# Mutating a nanobody against a bacterial STAS domain-containing protein

Target, a bacterial STAS domain-containing protein: MKTLFDREGVTLEAGDARLSLSGQPDFDNAAELADSGRKWLGRREDGVSIDLCGVDSASTATLSVLLEWQRHLAEHGGHVAHLALSPALSRLAAVSGLENLLPGLNVAEISAEPPLSLETS

Starting nanobody, numbered sequentially along its chain: ELQLVESGGGLVQAGGSLTVSCAASGFTFSRLALGWSRQAPGKERELVAAIDSGGTTNYADTVKGRFTISRDNAKNTLYLQMNSLKPEDTAMYYCAANKFSVVAGGRRVFTYWGQGTQVTVSG

The predicted pose of the binder on its target:
């Protein structure tokens, strides 16, 4: 894993076609954070995993950064292959209507389902 | 528009086996995150198996060791092989999909669903 951004408790790491973000991104660092990830994404034409589980807060800055990375990948023929959201981000994405901008994020509620065990890594 | 159509349900004796299938169209199948859910009368819907675009699988504890999810990207088809069936496996089985893998709070999330196929285990 390679550190792309590490300021004020916000860390972006990359490796093996994966971006991993943690901390509490805000308006002050969103642009630099988006740019750091975009530079690593480059001109990729493959599927990338984006792990946002480390952002355990309702961060609109994080969702904006995610949208920028998805847009960048799409412009170069790449795509998001896997997205992991913290509970707080998942609720924020649903309330914000973000599923219309990120196909596959439509969590407009599979209501009343038991947890599925994630046994592989 | 992504569409999912299940087939292969039916009546089977306890201890028996059955395979249900889901044909997908309207999106690049190899990029889909896929799964199977089931709902018995009067019960909540339950996600029983999932498989992402890379072939990584997850199973509910209630079916682990008995059910096998698989995908055939050449045929745009998702399968669920169900072995050692029990009366409690009786349910409507729904194909589930997302255009990419989404995990929220440690759970796989699906937003596209088929009409379902009935599996009835007598016995």
């Amino acid at each position: 894993m390679k550190t792309l951004f590490d300021r004020e408790g916000v860390t972006l790491e990359a490796g093996d076609a994966r971006l991993s973000l943690s901390g509490q991104p805000d308006f002050d660092n969103a642009a630099e954070l988006a740019d750091s990830g975009r530079k690593w994404l480059g001109r990729r034409e493959d599927g990338v995993s984006i792990d946002l589980c480390g952002v355990d807060s309702a961060s609109t800055a994080t969702l904006s950064v995610l949208l920028e990375w998805q847009r960048h990948l799409a412009e170069h023929g790449g795509h998001v292959a896997h997205l992991a959201l913290s509970p707080a981000l998942s609720r924020l994405a649903a309330v914000s209507g973000l599923e219309n901008l990120l196909p596959g994020l439509n969590v407009a509620e599979i209501s009343a389902e038991p947890p599925l065990s994630l046994e592989t890594s | 528009e992504l569409q999912l159509v299940e087939s292969g349900g039916g009546l089977v004796q306890a201890g028996g086996s059955l395979t249900v299938s889901c044909a997908a169209s309207g999106f690049t199948f190899s990029r889909l995150a896929l799964g199977w859910s089931r709902q018995a009368p009067g019960k909540e819907r339950e996600l029983v198996a999932a498989i992402d675009s890379g072939g990584t699988t997850n199973y509910a504890d209630t079916v682990k060791g008995r059910f096998t999810i698989s995908r055939d990207n050449a045929k745009n088809t998702l399968y669920l092989q169900m072995n050692s069936l029990k009366p409690e496996d009786t349910a409507m089985y729904y194909c589930a999909a997302n255009k990419f893998s989404v995990v929220a709070g440690g759970r796989r999330v699906f937003t596209y669903w088929g009409q379902g196929t009935q599996v009835t285990v007598s016995g």

Nothing here was measured; every structure and every effect is a computed prediction.

## Trial 1: S101Q

S101Q, in the binder's CDR3 loop, was predicted to be deleterious. The serine had formed backbone hydrogen bonds with target A81 and L83, while touching and hydrogen-bonding to target H82. With the longer glutamine, the binder could not be placed reliably, so its new contacts were unknown.

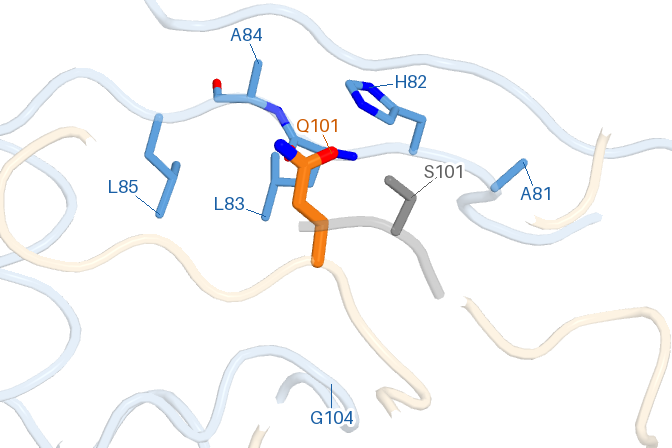
S101Q overlaid on the earlier pose near target A81, H82 and L83, with the old side chain gray, the new one orange and target residues blue. Each close-up shows one of several predicted models, with close polar atoms joined by dashes; the description keeps to bonds found in a majority of the models.

## Trial 2: G106D/R108S/T111E

The CDR3 combination G106D/R108S/T111E was predicted to be strongly deleterious. Binder G106 had grazed target L116 and L118, R108 had rested on target L118, and T111 on target N106. No dependable pose emerged. The loop's shift toward negative charge may have hurt, though no single mutation could be blamed.

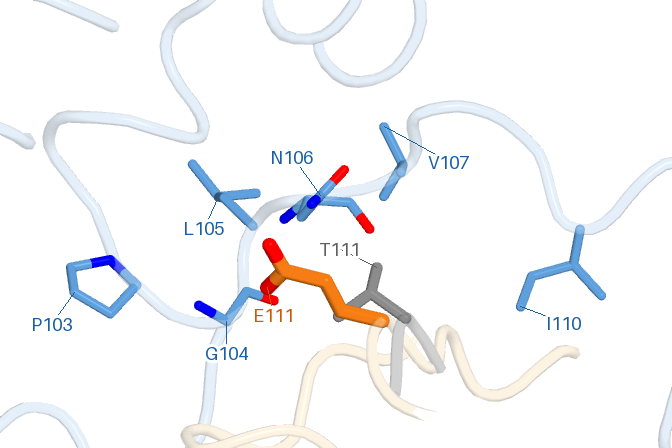
T111E overlaid on the earlier pose, near target L105, N106 and V107.

## Trial 3: S101H

For S101H, the prediction was deleterious. A bulky ring replaced the small hydroxyl group at the position that had hydrogen-bonded to target H82. The modelled complex was too uncertain to show whether the backbone pairing survived.

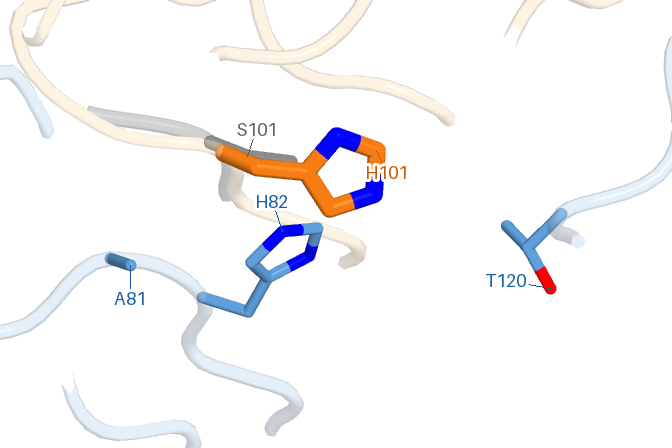
S101H with target A81, H82 and T120.

## Trial 4: F100G/S101I/T111D

Together, F100G/S101I/T111D were predicted to be deleterious. Binder F100 had lain against target V80, A81, L83 and G104, and glycine removed its ring entirely. The other mutations put a branched hydrocarbon where serine had met target H82, and a charge where threonine had met target N106. Without a trustworthy pose, the cause stayed open.

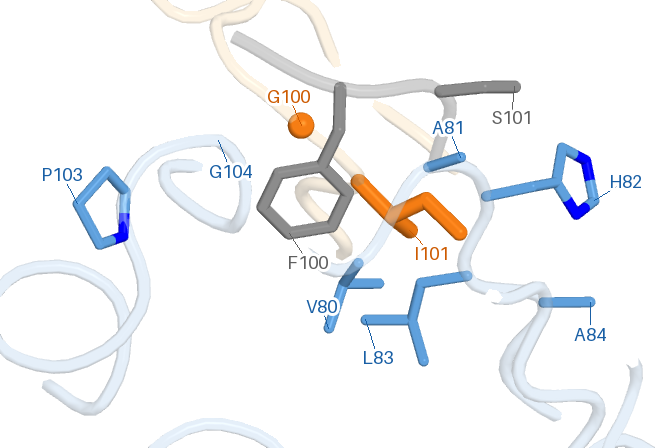
F100G and S101I superimposed on the earlier pose, beside target V80, A81, H82 and L83.

## Trial 5: G106L

G106L also had a deleterious predicted effect. The glycine had only brushed target L116 and L118, yet replacing it left the binder's placement uncertain. This position may need glycine's small size or backbone freedom.

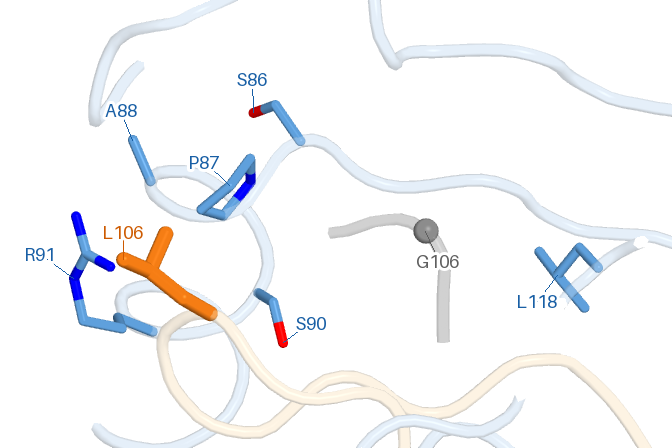
G106L overlaid on the earlier pose, near target P87, S90 and L118.

## Trial 6: F100N/S101K/R107Y

F100N/S101K/R107Y was predicted to be highly deleterious. It exchanged the ring against target V80 and L83 for a polar amide, put a long cation at the position facing target H82, and replaced the arginine lying on target P115. No reliable complex showed which change mattered, and the starting design remained the running best.

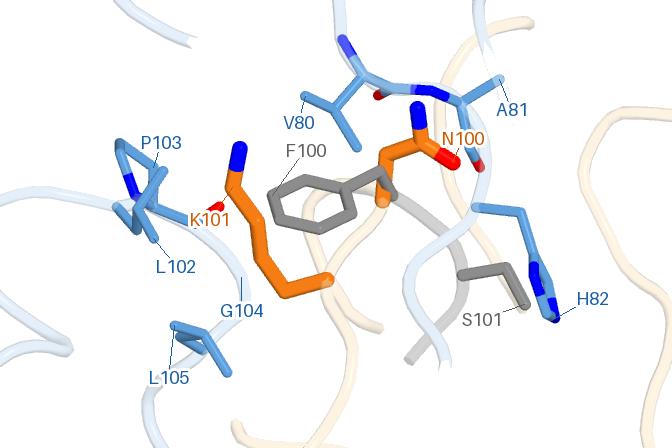
F100N and S101K set on the earlier pose, with target V80, H82 and G104.

## Trial 7: R108I

R108I was predicted to be beneficial and became the running best. The CDR3 arginine had leaned on target L118, whereas isoleucine only skimmed target T120, so the contacts did not explain the gain. One possibility is that a beta-branched side chain favored an extended backbone here.

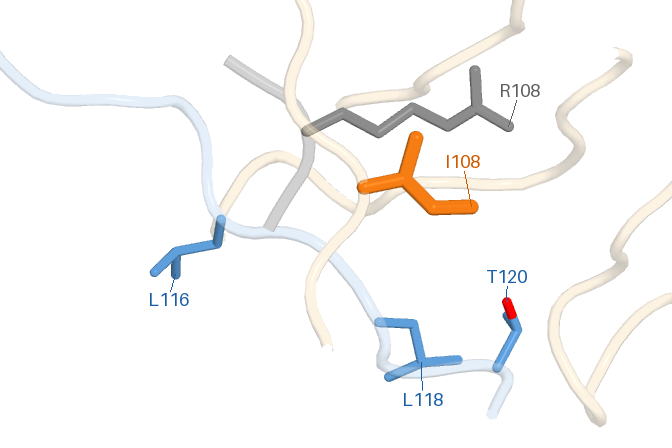
R108I with target L116, L118 and T120.

## Trial 8: S101G/G105Q/G106A

Added to R108I, S101G/G105Q/G106A was predicted to be strongly deleterious. Binder S101 had paired its backbone with target A81 and L83, G105 had done so with target L85, and G106 had lightly touched target E119 and T120. The variant found no convincing pose. Adding one glycine and removing two may have changed the loop's preferred shape.

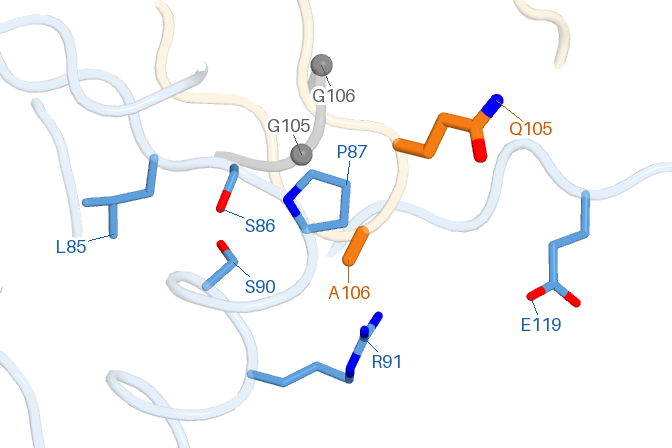
G105Q and G106A with target L85, P87, S90 and E119.

## Trial 9: K99P

The prediction for K99P was strongly deleterious. This CDR3 lysine had made only glancing contact with target P103, but with proline the binder had no clear placement. Proline restricts the backbone and lacks an amide hydrogen, so it may have distorted the stretch leading into the interface.

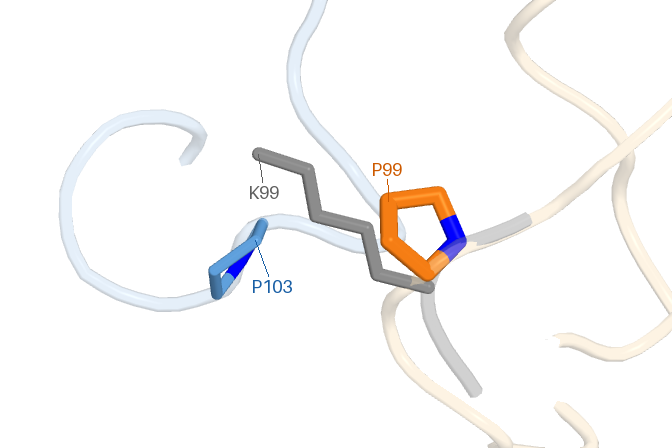
K99P overlaid on the earlier pose, beside target P103.

## Trial 10: T111D

On its own, T111D was predicted to be deleterious. In the running best, binder T111 sat against target E109. Aspartate instead touched target L105 and N106 and hydrogen-bonded to their backbone. These added bonds did not account for the loss; perhaps partly burying a charge cost more than they returned.

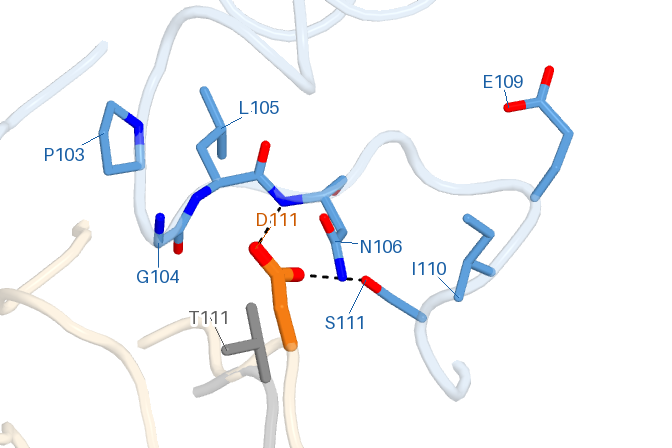
T111D with target L105, N106 and E109.

## Trial 11: F100A/S101Q/A104V

F100A/S101Q/A104V was predicted to be strongly beneficial, and joined R108I in the running best. Of phenylalanine's partners, binder A100 kept only target A81. Q101 retained the backbone bonds to target A81 and L83 and still touched target H82, but lost the hydrogen bond to it. At binder position 104, alanine had met target L85, while valine reached P87 and S90 in a target helix.

Elsewhere, D52 in the binder's CDR2 gained a hydrogen bond to target H82. Binder V102 and V103 gained contacts with target G104 and A84, respectively, and binder N98 lost its bond to the backbone of target G104.

Valine's extra methyl groups plausibly suited the nonpolar proline ring, but no mutation could be credited separately. S101Q alone had been deleterious, so either its effect depended on its neighbors or the other changes outweighed it.

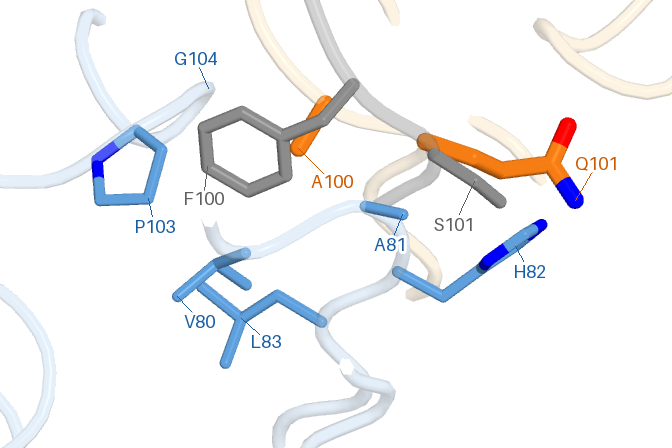
F100A and S101Q with target V80, A81, H82 and L83.

## Trial 12: R31K/G105N/R107K

A large deleterious effect was predicted for R31K/G105N/R107K. In CDR1, K31 still touched target H79 but lacked arginine's hydrogen bond. Binder N105 lost the backbone bond to target L85, merely grazing it and P87. Binder K107 traded contact with target S117 for a faint touch on L116. Both lysines preserved charge, which suggests that shape and hydrogen bonding mattered in this set.

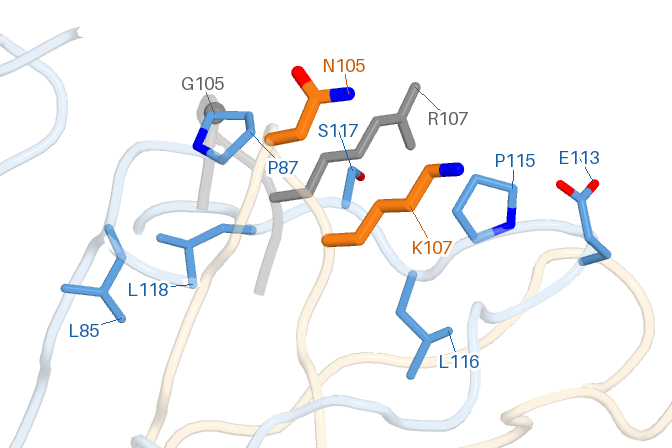
G105N and R107K with target L85, P87, L116 and S117.

## Trial 13: I108M

I108M was predicted to be deleterious. In the running best, binder I108 now shared a backbone hydrogen bond with target L118 and rested against T120. Methionine touched both but lost the bond. Binder A100 also left target A81, although binder N98 regained its bond to target G104. Like arginine, methionine is flexible and lacks beta branching, so it may have held the backbone less well.

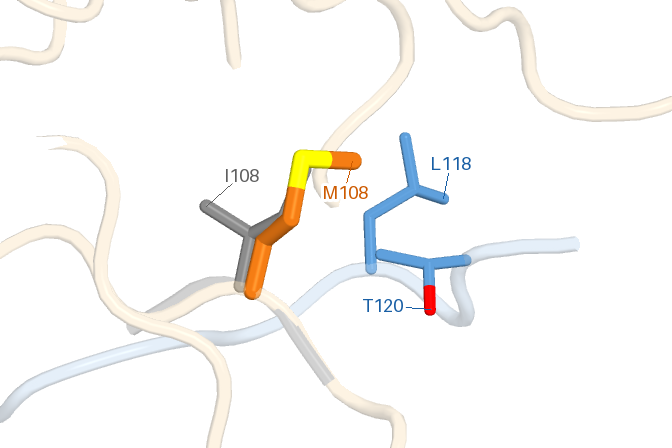
I108M with target L118 and T120.

## Trial 14: N98Q/Q101S/V104S

N98Q/Q101S/V104S came out as strongly deleterious in the prediction. It lengthened the side chain against target G104, restored serine opposite target H82, and made the residue on target P87 and S90 small and polar. Losing valine's nonpolar contact may have contributed, but the pose was too doubtful to tell.

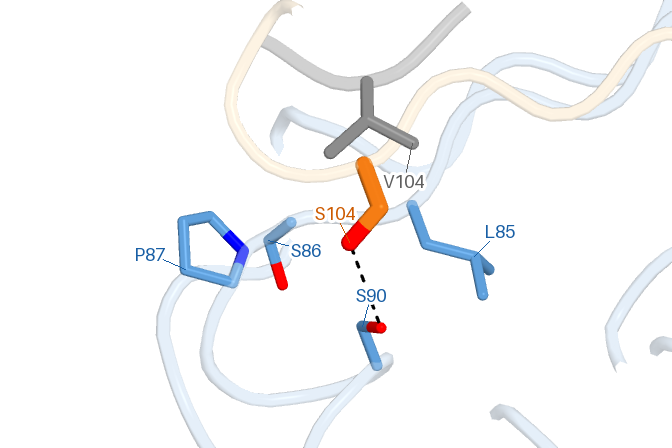
V104S with target L85, S86, P87 and S90.

## Trial 15: N98F/V103K/I108L

N98F/V103K/I108L was predicted to be highly deleterious. Binder V103 had paired its backbone with target L83 and L85 while nestling against A84 and T120, a setting that probably suited a charged lysine poorly. However, the residues meeting target G104 and L118 changed too, and no credible pose separated the effects.

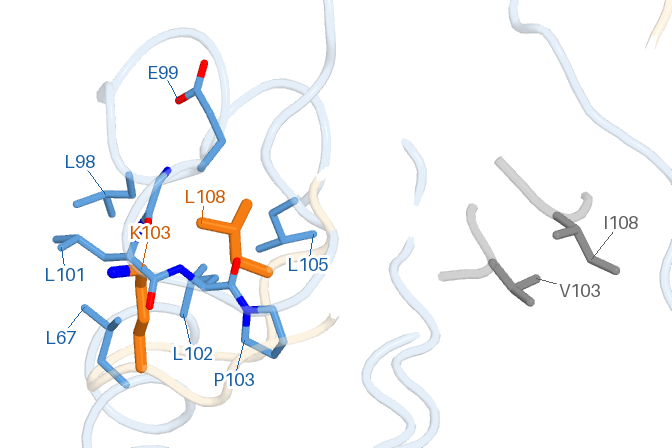
V103K and I108L overlaid on the earlier pose, with target L67, L98, L101 and L102.

## Trial 16: K99P

Repeated on the newer running best, K99P was again predicted to be strongly deleterious. Lysine had only skimmed target V80, P103 and G104, and proline again left the complex unresolved. The same result in two backgrounds pointed to a backbone problem.

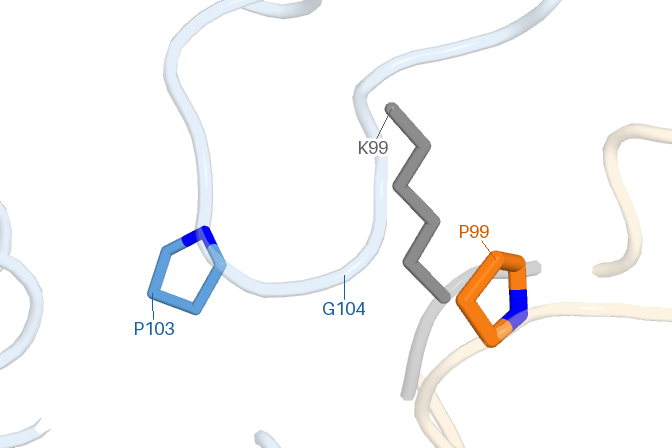
K99P with target P103 and G104.

## The final design

The overall best carried F100A/S101Q/A104V/R108I, a set predicted to be strongly beneficial relative to the start.

Final sequence: ELQLVESGGGLVQAGGSLTVSCAASGFTFSRLALGWSRQAPGKERELVAAIDSGGTTNYADTVKGRFTISRDNAKNTLYLQMNSLKPEDTAMYYCAANKAQVVVGGRIVFTYWGQGTQVTVSG

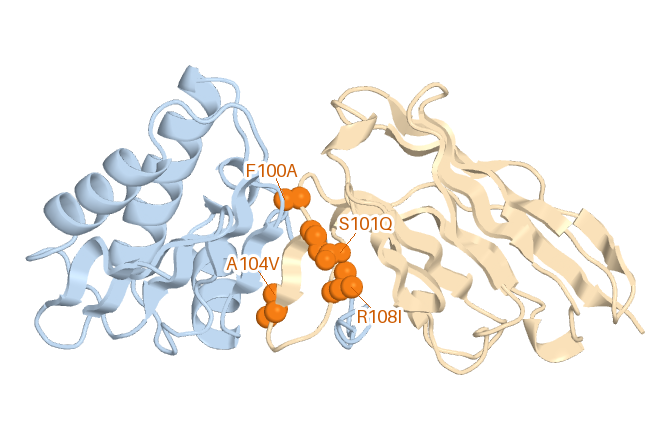
The whole final complex, with the target pale blue, the binder pale orange and side chains that differ from the start as orange spheres.

## What this target wants from a binder

The predictions favored a CDR3 that paired its backbone with two stretches of the target. Binder Q101, V103 and G105 ran along target A81, L83 and L85, while binder G106 and I108 bonded to target T120 and L118. The preferred loop was rich in compact nonpolar side chains: alanine at 100, valines at 102 to 104, and isoleucine at 108, which outperformed both arginine and methionine. A100, Q101 and V104 were supported only as a group.

Around that loop, the favored model used polar binder residues for hydrogen bonds: R31 to target H79, D52 to target H82, and N58 to target S121. The binder's framework residues R45, L47 and W113 lay against target L116.

On the binder, the predictions argued against proline at 99, aspartate at 111, leucine at 106, and glutamine or histidine as a lone change at 101. Less directly, since the evidence came from combined mutations, they also favored keeping glycine at 105 and keeping charged or polar side chains out of 103 and 104.